Student: A glycine sits at the start of a target helix, beside a stretch of hydrophobic side chains. How does a minibinder fit this site on sporulation initiation phosphotransferase F from Bacillus subtilis?

The target is: MMNEKILIVDDQYGIRILLNEVFNKEGYQTFQAANGLQALDIVTKERPDLVLLDMKIPGMDGIEILKRMKVIDENIRVIIMTAYGELDMIQESKELGALTHFAKPFDIDEIRDAVKKYLPLKSN

The starting binder is: PSIEELAEAAVDDLREYFEENDPDEEEKEEYIMWYLNLLFYIFEDEDEEVLEEIERRIRKAVYNQ

Backbone model:
């Protein structure tokens, strides 16, 4: 049995748990990282199909982490989460292959729909 | 995790976000509402009275003072 794998990268503990529960409840296998180094380790070991990457984690260069993820797995799907008004970061992420972006605060239904679009679950 | 544990985490997350980003009052409310909507999405089956008390507790802790 295979469940599509999602890695959630966010330094805020409660947000990370809540997003994890959202996608786990929908049938995805979920993994969590609090920072970029944890995220790269999980990408290497677990090979998630999609990453929700918070670009605004203190002490982390989100663009560099995105680049490194793509080096580890060129086919990895990445959706970035950003702060309001980060147009240059959004454009650079798109050029590096990010699928789309969501600025916090975002509508949970919109990010759920995007994940379903880019990583549909196989029905039983 | 229980709703109580995640409510305590919410207070910590919100306080840290406000300290690091120094948002204005409108931005604070938008972020709090976003956070609460996510929390309530997960605990949609809880009694409305429980959810209302959790919200009041979180708001009091964050806007305290």
């Amino acid at each position: 049995m295979m469940n599509e794998k999602i890695l959630i990268v966010d330094d805020q503990y409660g947000i990370r748990i809540l997003l994890n529960e959202v996608f786990n409840k929908e049938g995805y296998q979920t993994f969590q990282a609090a920072n970029g180094l944890q995220a790269l380790d999980i990408v290497t070991k677990e090979r998630p199909d999609l990453v929700l990457l918070d670009m605004k984690i203190p002490g982390m260069d989100g663009i560099e982490i995105l680049k490194r993820m793509k080096v580890i797995d060129e086919n990895i799907r990445v959706i970035i989460m950003t702060a309001y008004g980060e147009l240059d970061m959004i454009q650079e992420s798109k050029e590096l292959g990010a699928l789309t972006h969501f600025a916090k605060p975002f509508d949970i239904d919109e990010i759920r729909d995007a994940v379903k679009k880019y990583l549909p679950l196989k029905s039983n | 995790p229980s709703i109580e544990e995640l409510a305590e985490a919410a207070v910590d997350d919100l306080r840290e976000y406000f300290e690091e980003n120094d948002p204005d009052e409108e931005e604070k409310e938008e972020y709090i509402m976003w956070y609460l909507n996510l929390l309530f999405y997960i605990f949609e089956d809880e009694d409305e009275e429980v959810l209302e008390e959790i919200e009041r507790r979180i708001r009091k802790a964050v806007y305290n003072q």

Tutor: The binder's first helix meets that glycine, target Gly14, and its second lies across target Ile15, Leu18 and Val22 and the loop around Pro105. All structures and outcomes here are computed by comparing predicted interfaces; none is measured. Each step alters the best design so far, the incumbent.

Student: Take P1R+D13L+Y31D+W34E. Binder Pro1 touches target Ile17, Asp13 hydrogen-bonds to the target backbone from Tyr13 to Ile15, Tyr31 meets target Gln12 and Lys104, and Trp34 covers target Ile15 and the Pro105 loop.

Tutor: Predicted affinity decreases sharply, and the binder shifts. Arg1 reaches target Tyr13, but Leu13 loses the backbone bonds, Asp31 has no lasting partner, and Glu34 faces the like charge of target Asp107. Any of these losses could contribute.

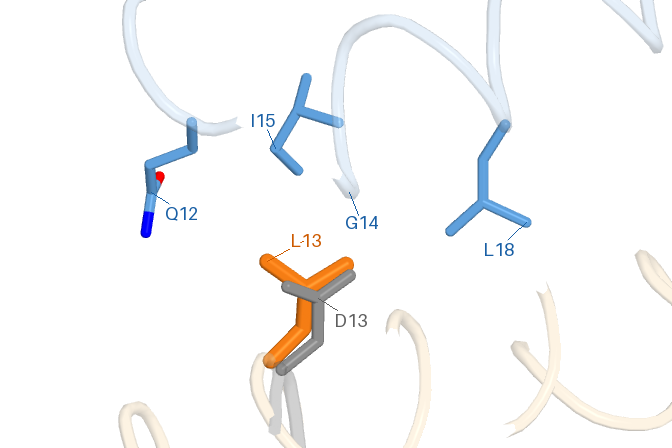
D13L near target Gln12, Gly14 and Ile15, with the old binder laid onto the new pose, the old side chain gray, the new orange and target residues blue. Each close-up shows one of several predicted models, with close polar atoms joined by dashes; the description keeps to bonds found in a majority of the models.

Student: What about L6I+D13H+Y35S+Y41M? Besides Asp13, this replaces Leu6 against target Ile17, Tyr35 against target Gly14, Ile15 and Leu18, and Tyr41 against target Val22 and Arg112.

Tutor: It is expected to be a much weaker binder. No reliable binding arrangement emerges, so contacts cannot explain the result.

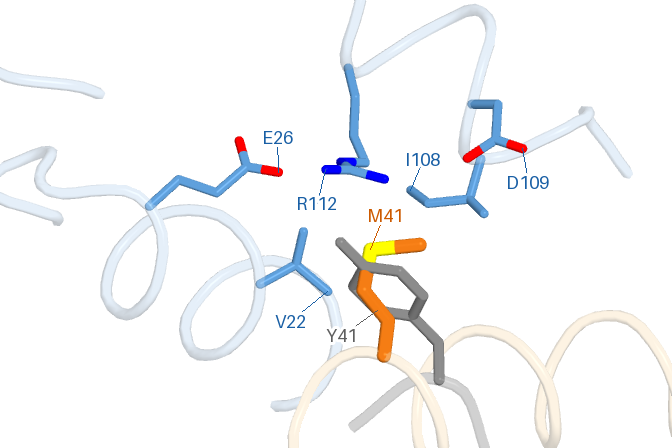
Y41M, with target Val22, Glu26 and Arg112.

Student: And Y41V+I42S? Binder Tyr41 hydrogen-bonds to target Arg112, while Ile42 rests on target Leu18, Glu21 and Val22.

Tutor: The pair is predicted to be neutral, and the incumbent stays. The Val41 backbone bonds to target Lys25, Ser42 bonds to the backbone of target Leu18, and binder Phe43 moves against the same helix, perhaps compensating for the lost packing.

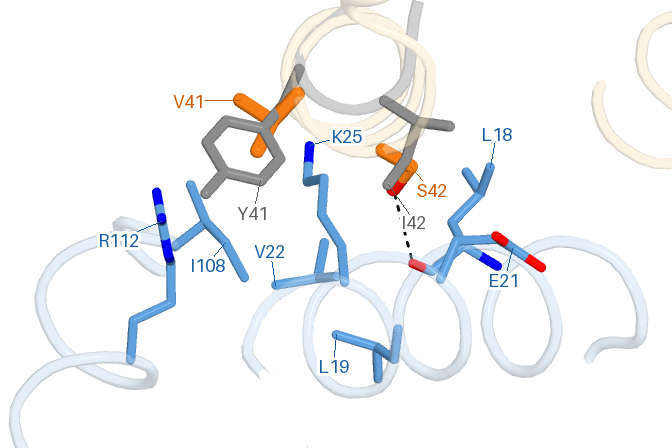
Y41V+I42S beside target Leu18, Val22 and Lys25.

Student: L38F+Y41D changes that tyrosine along with binder Leu38, which contacts target Leu18, Leu19 and Ile108.

Tutor: Predicted affinity decreases. Phe38 adds target Ile15, but Asp41 only grazes target Ile108. Giving up the tyrosine's contacts may outweigh the gain.

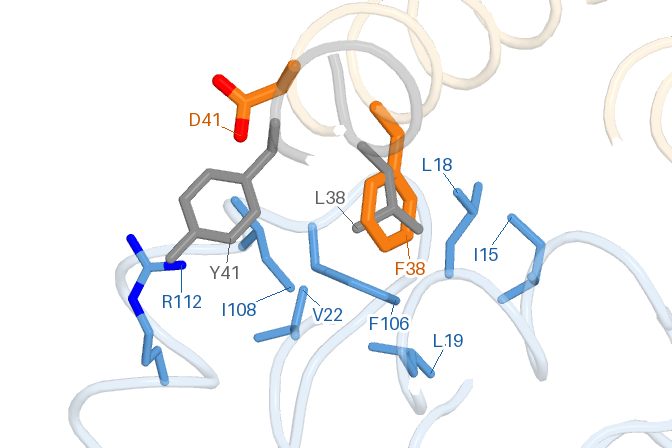
L38F+Y41D among target Ile15, Leu18, Ile108 and Arg112.

Student: How does E30L+W34I+Y35L+L39M fare? Binder Glu30 grazes target Pro105, Leu39 touches target Leu18, and Trp34 and Tyr35 bond to the target backbone at Phe106 and Ile15, respectively.

Tutor: This step is predicted to be deleterious. Leu30 settles on target Pro105 and Met39 retains Leu18, but Ile34 loses target Ile15 and Leu35 loses Gly14. Both backbone bonds go too, so the smaller side chains may cover this surface less well.

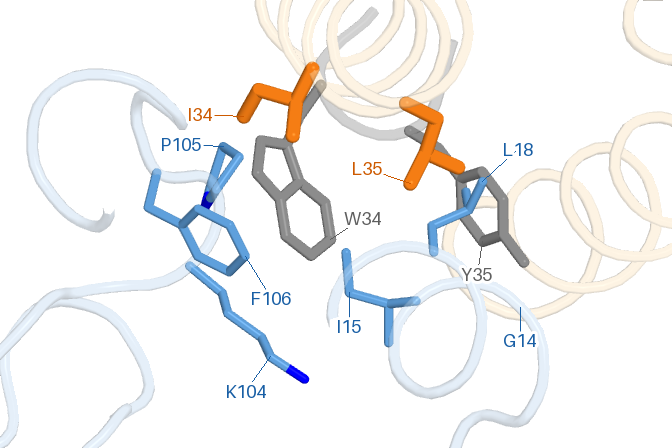
W34I+Y35L with target Gly14, Ile15, Pro105 and Phe106.

Student: D13T+W34L replaces the binder's aspartate at the start of the target helix and its tryptophan between target Ile15 and the loop.

Tutor: Predicted affinity increases greatly, making this the incumbent. Thr13 lies against target Gln12 and Gly14, keeping a bond to the glycine's backbone. Leu34 still bridges target Ile15, Pro105 and Phe106. Threonine can cap a helix by accepting a hydrogen bond from an exposed backbone NH, and leucine may fit more easily than tryptophan, but this step cannot divide the credit.

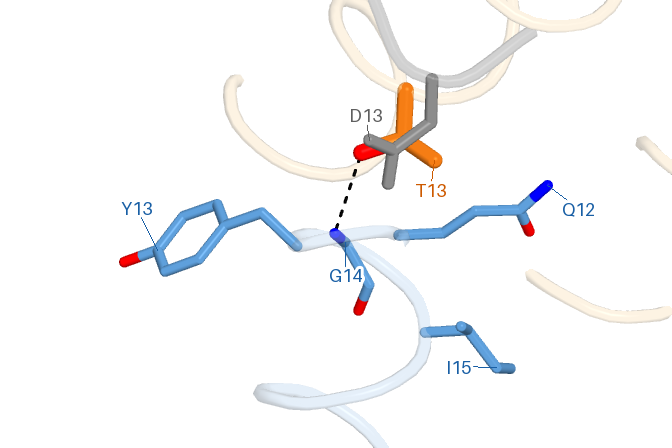
D13T beside target Gln12, Tyr13, Gly14 and Ile15.

Student: What of A10M+Y41L? Binder Ala10 hardly reaches target Leu18. Tyr41 now spans target Val22, Lys25 and Ile108 and hydrogen-bonds to Glu26 and Arg112.

Tutor: A much weaker binder is expected. Met10 gains packing on target Leu18, while Leu41 retains only Val22 and Arg112, without hydrogen bonds. Losing the tyrosine's reach and hydroxyl is a plausible cause.

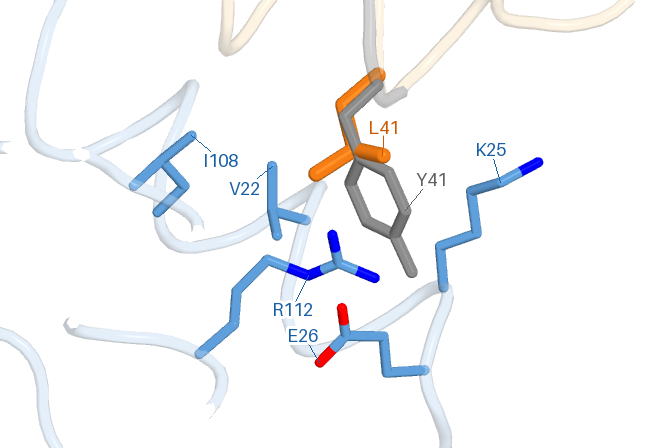
Y41L with target Val22, Glu26 and Arg112.

Student: L39Y+Y41D replaces the same tyrosine, plus the binder leucine resting on target Leu18.

Tutor: That is predicted to be strongly deleterious. The complex is too uncertain to read contacts from, although the earlier combination containing Asp41 also loses ground.

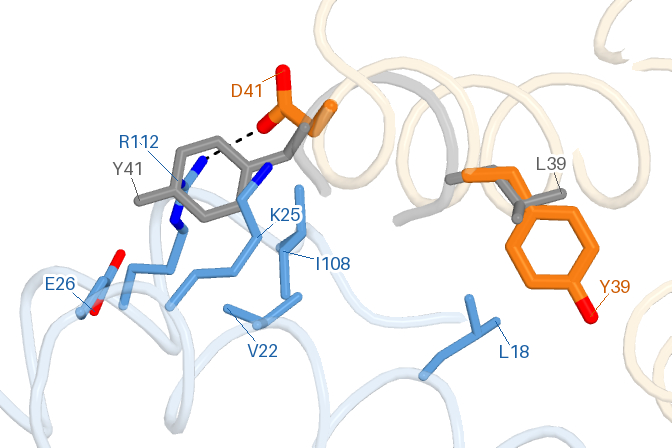
L39Y+Y41D with target Leu18, Glu26 and Arg112.

Student: And Y35I+L38F? Binder Tyr35 covers target Gly14, Ile15 and Leu18, and Leu38 touches target Leu18 and Ile108.

Tutor: Predicted affinity is about unchanged, so neither substitution is kept. Phe38 adds target Ile15, Leu19, Val22 and Phe106, whereas Ile35 scarcely reaches the surface. A gain at one position may cancel a loss at the other.

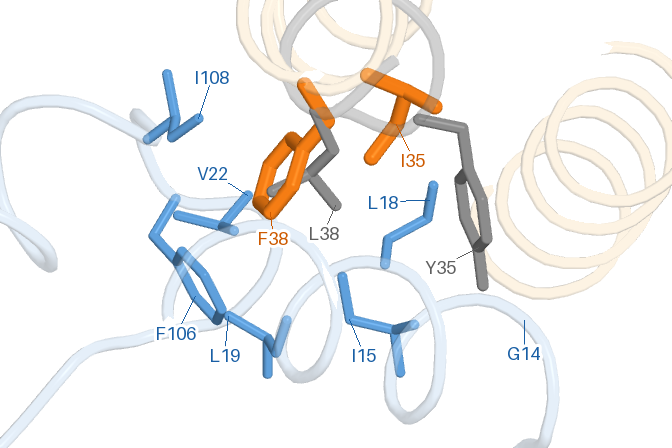
Y35I+L38F against target Ile15, Leu18, Leu19 and Phe106.

Student: Consider P1K+Y31I+Y35E+L39V. Binder Pro1 touches target Glu21, Tyr31 lies on target Lys104 and Pro105, and Tyr35 and Leu39 share target Leu18.

Tutor: There is a large decrease in predicted affinity. Lys1 adds target Ile17, but Ile31 loses Lys104, and Glu35 and Val39 make only glancing contact. A carboxylate probably suits this hydrophobic patch poorly, though its effect is not isolated.

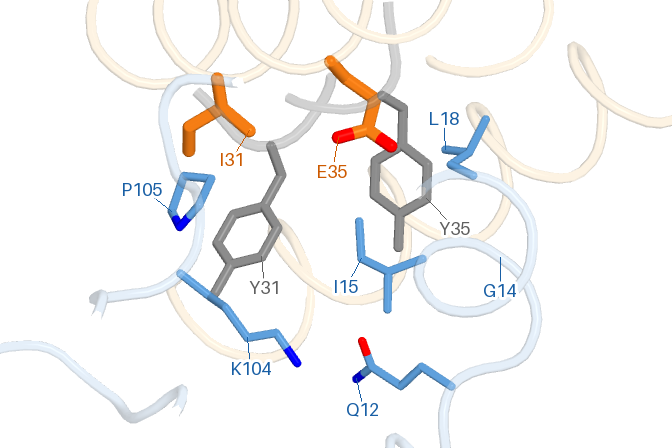
Y31I+Y35E near target Ile15, Leu18, Lys104 and Pro105.

Student: What happens with T13Y+L34F? Binder Thr13 bonds to the backbone of target Gly14, and Leu34 sits between target Ile15 and the loop.

Tutor: The result is expected to be a far weaker binder. Phe34 keeps leucine's partners, while the new tyrosine bonds to target Gln12 and leaves Gly14. The lost cap is a likely cost, although the bulk of either ring could matter.

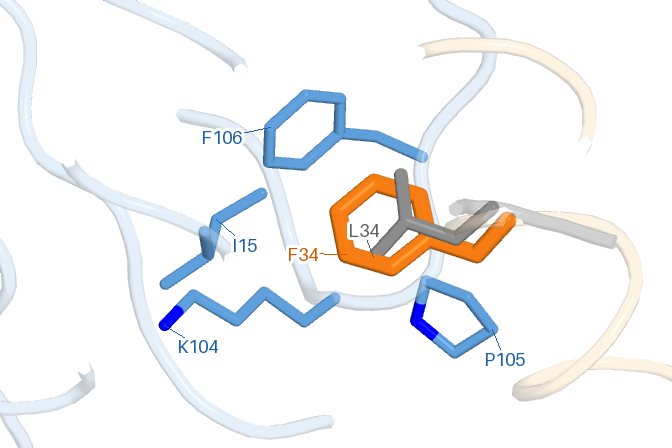
L34F with target Ile15, Pro105 and Phe106.

Student: L34M+N37D+L38A+L39I changes that bridging leucine, binder Asn37 at the edge of target Ile108, and binder Leu38 and Leu39, both on target Leu18.

Tutor: This set is predicted to be deleterious. The new residues keep the same partners, but binder Ile42 loses target Leu18 and Tyr41 loses Ile108. Alanine may leave too much space unfilled at position 38.

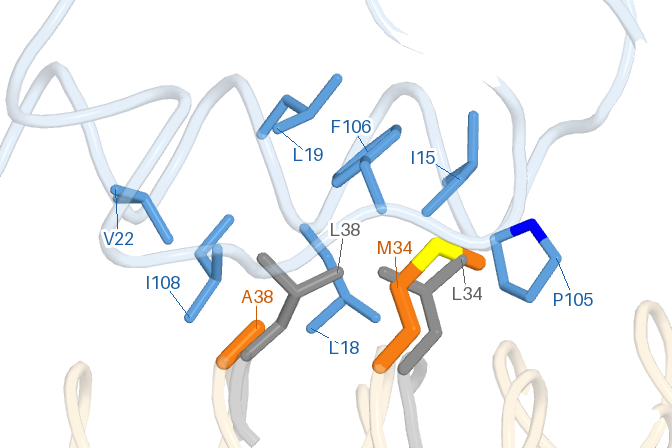
L34M+L38A among target Ile15, Leu18, Phe106 and Ile108.

Student: How about T13L+Y31M, replacing the binder's capping threonine and its tyrosine on target Lys104 and Pro105?

Tutor: Predicted affinity decreases. Leu13 touches target Gln12, Gly14 and Ile15, but its side chain cannot hydrogen-bond. Met31 keeps only target Pro105, and binder Leu34 loses Ile15 and Phe106. Both the cap and the loop packing appear to suffer.

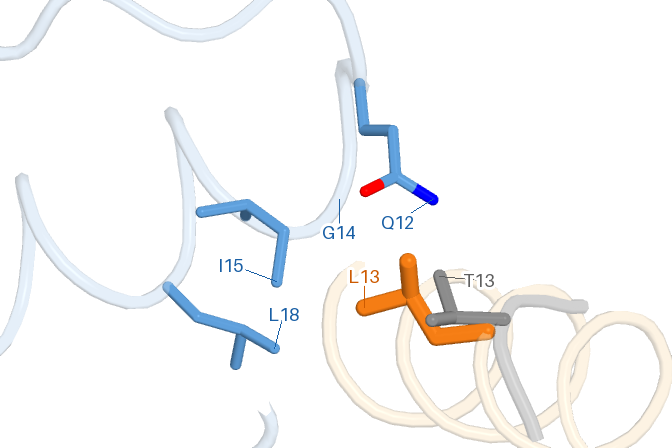
T13L near target Gln12, Gly14 and Ile15, with the old binder laid onto the new pose.

Student: Y31W+L34W puts tryptophans in place of two binder residues that share target Pro105.

Tutor: That is expected to be a weaker binder. Trp31 adds target Ile15, and Trp34 reaches Leu19 and bonds to the Phe106 backbone, so the contacts do not explain it. Two large rings may be hard to accommodate together.

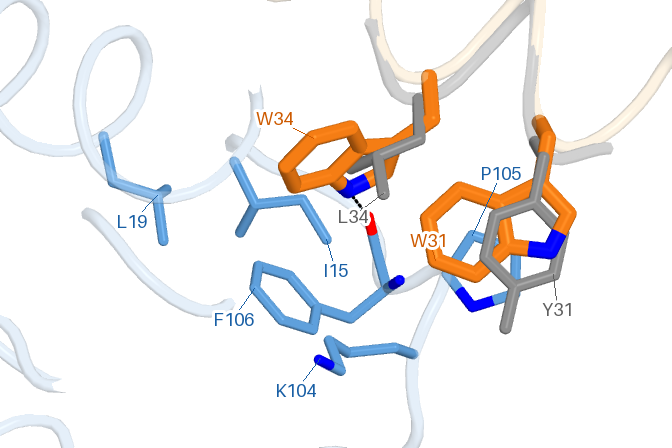
Y31W+L34W with target Ile15, Leu19, Pro105 and Phe106.

Student: And L34M+L38M? The first binder leucine touches target Ile15, Pro105 and Phe106, the second target Leu18 and Ile108.

Tutor: The pair is predicted to be beneficial and joins the incumbent. Met34 preserves the bridge, while Met38 extends to target Leu19, Val22 and Phe106. Its long, flexible side chain probably fills this hydrophobic hollow better, although Met34 may contribute too.

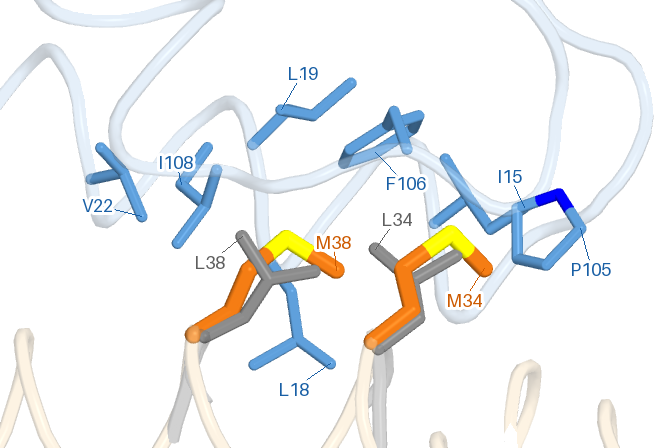
L34M+L38M against target Ile15, Leu19, Val22 and Phe106.

Student: What does Y31W+M38A do? It replaces the binder tyrosine on the target loop and the methionine in that hollow.

Tutor: Predicted affinity decreases. Trp31 adds target Ile15, but Ala38 reaches only Leu18 and Ile108. As with the earlier alanine here, lost hydrophobic volume is a likely explanation.

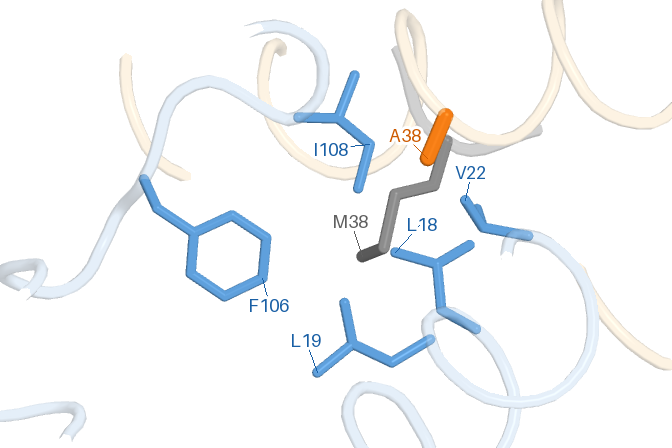
M38A among target Leu18, Leu19, Val22, Phe106 and Ile108.

Student: In E30W+Y41R, binder Glu30 starts against target Pro105, and Tyr41 is bonded to target Glu26 and Arg112.

Tutor: This step is predicted to be neutral and is not carried forward. Trp30 stays on target Pro105. Arg41 forms a salt bridge with target Asp109 but sits near the like charge of Arg112, and binder Asp45 takes over from Glu44 at target Lys25. The new interactions may roughly repay those lost.

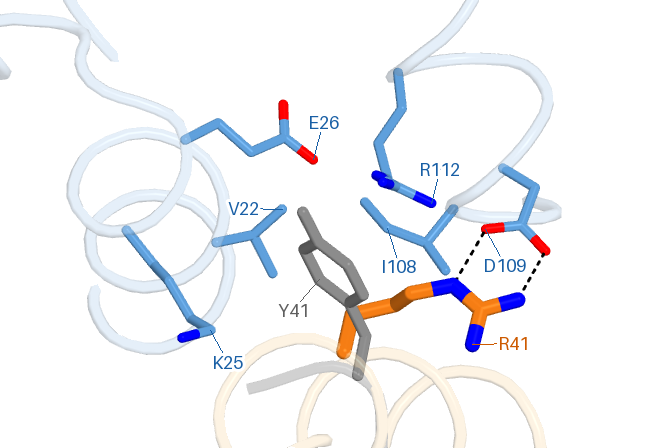
Y41R with target Glu26, Asp109 and Arg112.

Student: What about T13D+Y31W+D47P+A61G? Binder Thr13 caps the target helix, Tyr31 lies on the target loop, and Asp47 and Ala61 have no stable target contact.

Tutor: Predicted affinity increases slightly, and all four substitutions enter the incumbent. Asp13 bonds to the backbone of both target Gly14 and Ile15, Trp31 keeps Lys104 and Pro105, and the other two remain off the interface. A negative charge suits the start of a helix, which may explain the small gain, but no substitution is isolated.

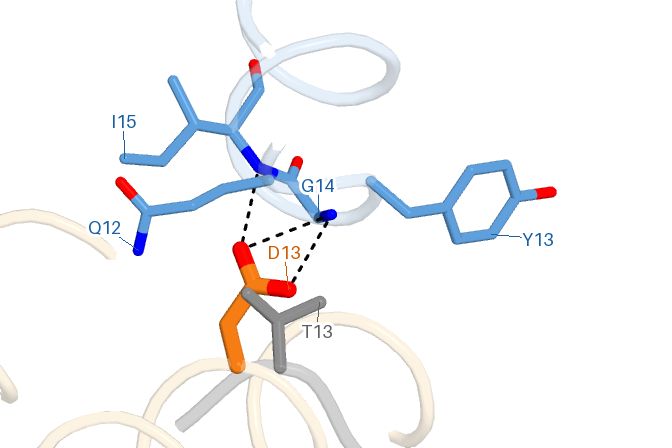
T13D beside target Gln12, Gly14 and Ile15.

Student: And E44P+V62A? Binder Glu44 forms a salt bridge with target Lys25, while Val62 has no regular target partner.

Tutor: It is predicted to be slightly deleterious. Pro44 only brushes target Lys25, and binder Tyr41 loses its bond to target Arg112. These polar contacts at the rim may offer modest help.

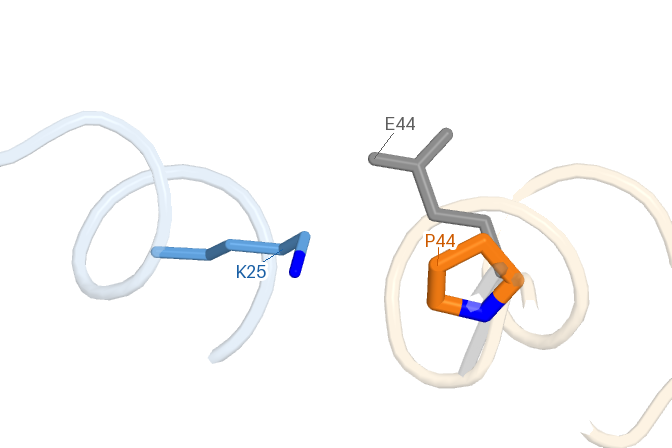
E44P beside target Lys25.

Student: Which design comes out best overall?

Tutor: The one carrying Y31W+W34M+L38M+D47P+A61G relative to the start, with binder position 13 back to aspartate. It is expected to be a much stronger binder than the starting design, and its interface is modelled with confidence.

Its sequence is: PSIEELAEAAVDDLREYFEENDPDEEEKEEWIMMYLNMLFYIFEDEPEEVLEEIERRIRKGVYNQ

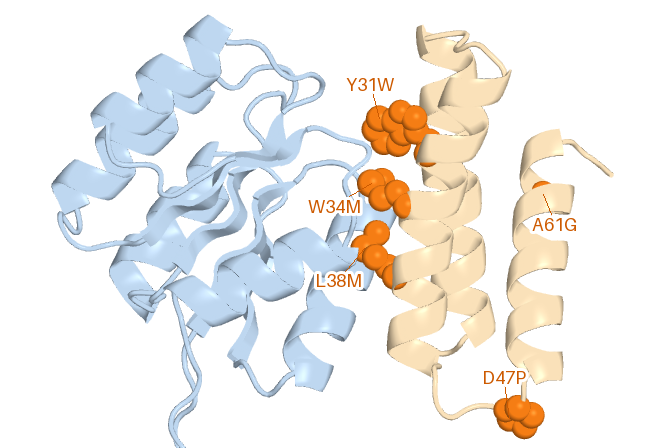
The whole final complex, with the target pale blue, the binder pale orange and side chains that differ from the start as orange spheres.

Student: So what does this target want from a binder?

Tutor: The predictions favor a well-filled hydrophobic core on the binder's second helix: methionine or leucine at 34 between target Ile15 and the Pro105 loop, methionine at 38 reaching target Leu19 and Phe106, and Tyr35 over target Gly14, Ile15 and Leu18. Around that core, they favor aspartate or threonine at binder position 13 to cap the target helix, an aromatic ring at 31, Tyr41 toward target Glu26 and Arg112, and an acidic residue near target Lys25.

They disfavor combinations with bulky residues at 13, alanine at 38, tryptophan at both 31 and 34, or acidic residues at 31, 34, 35 or 41. Since every step combines substitutions, each of these preferences is an inference.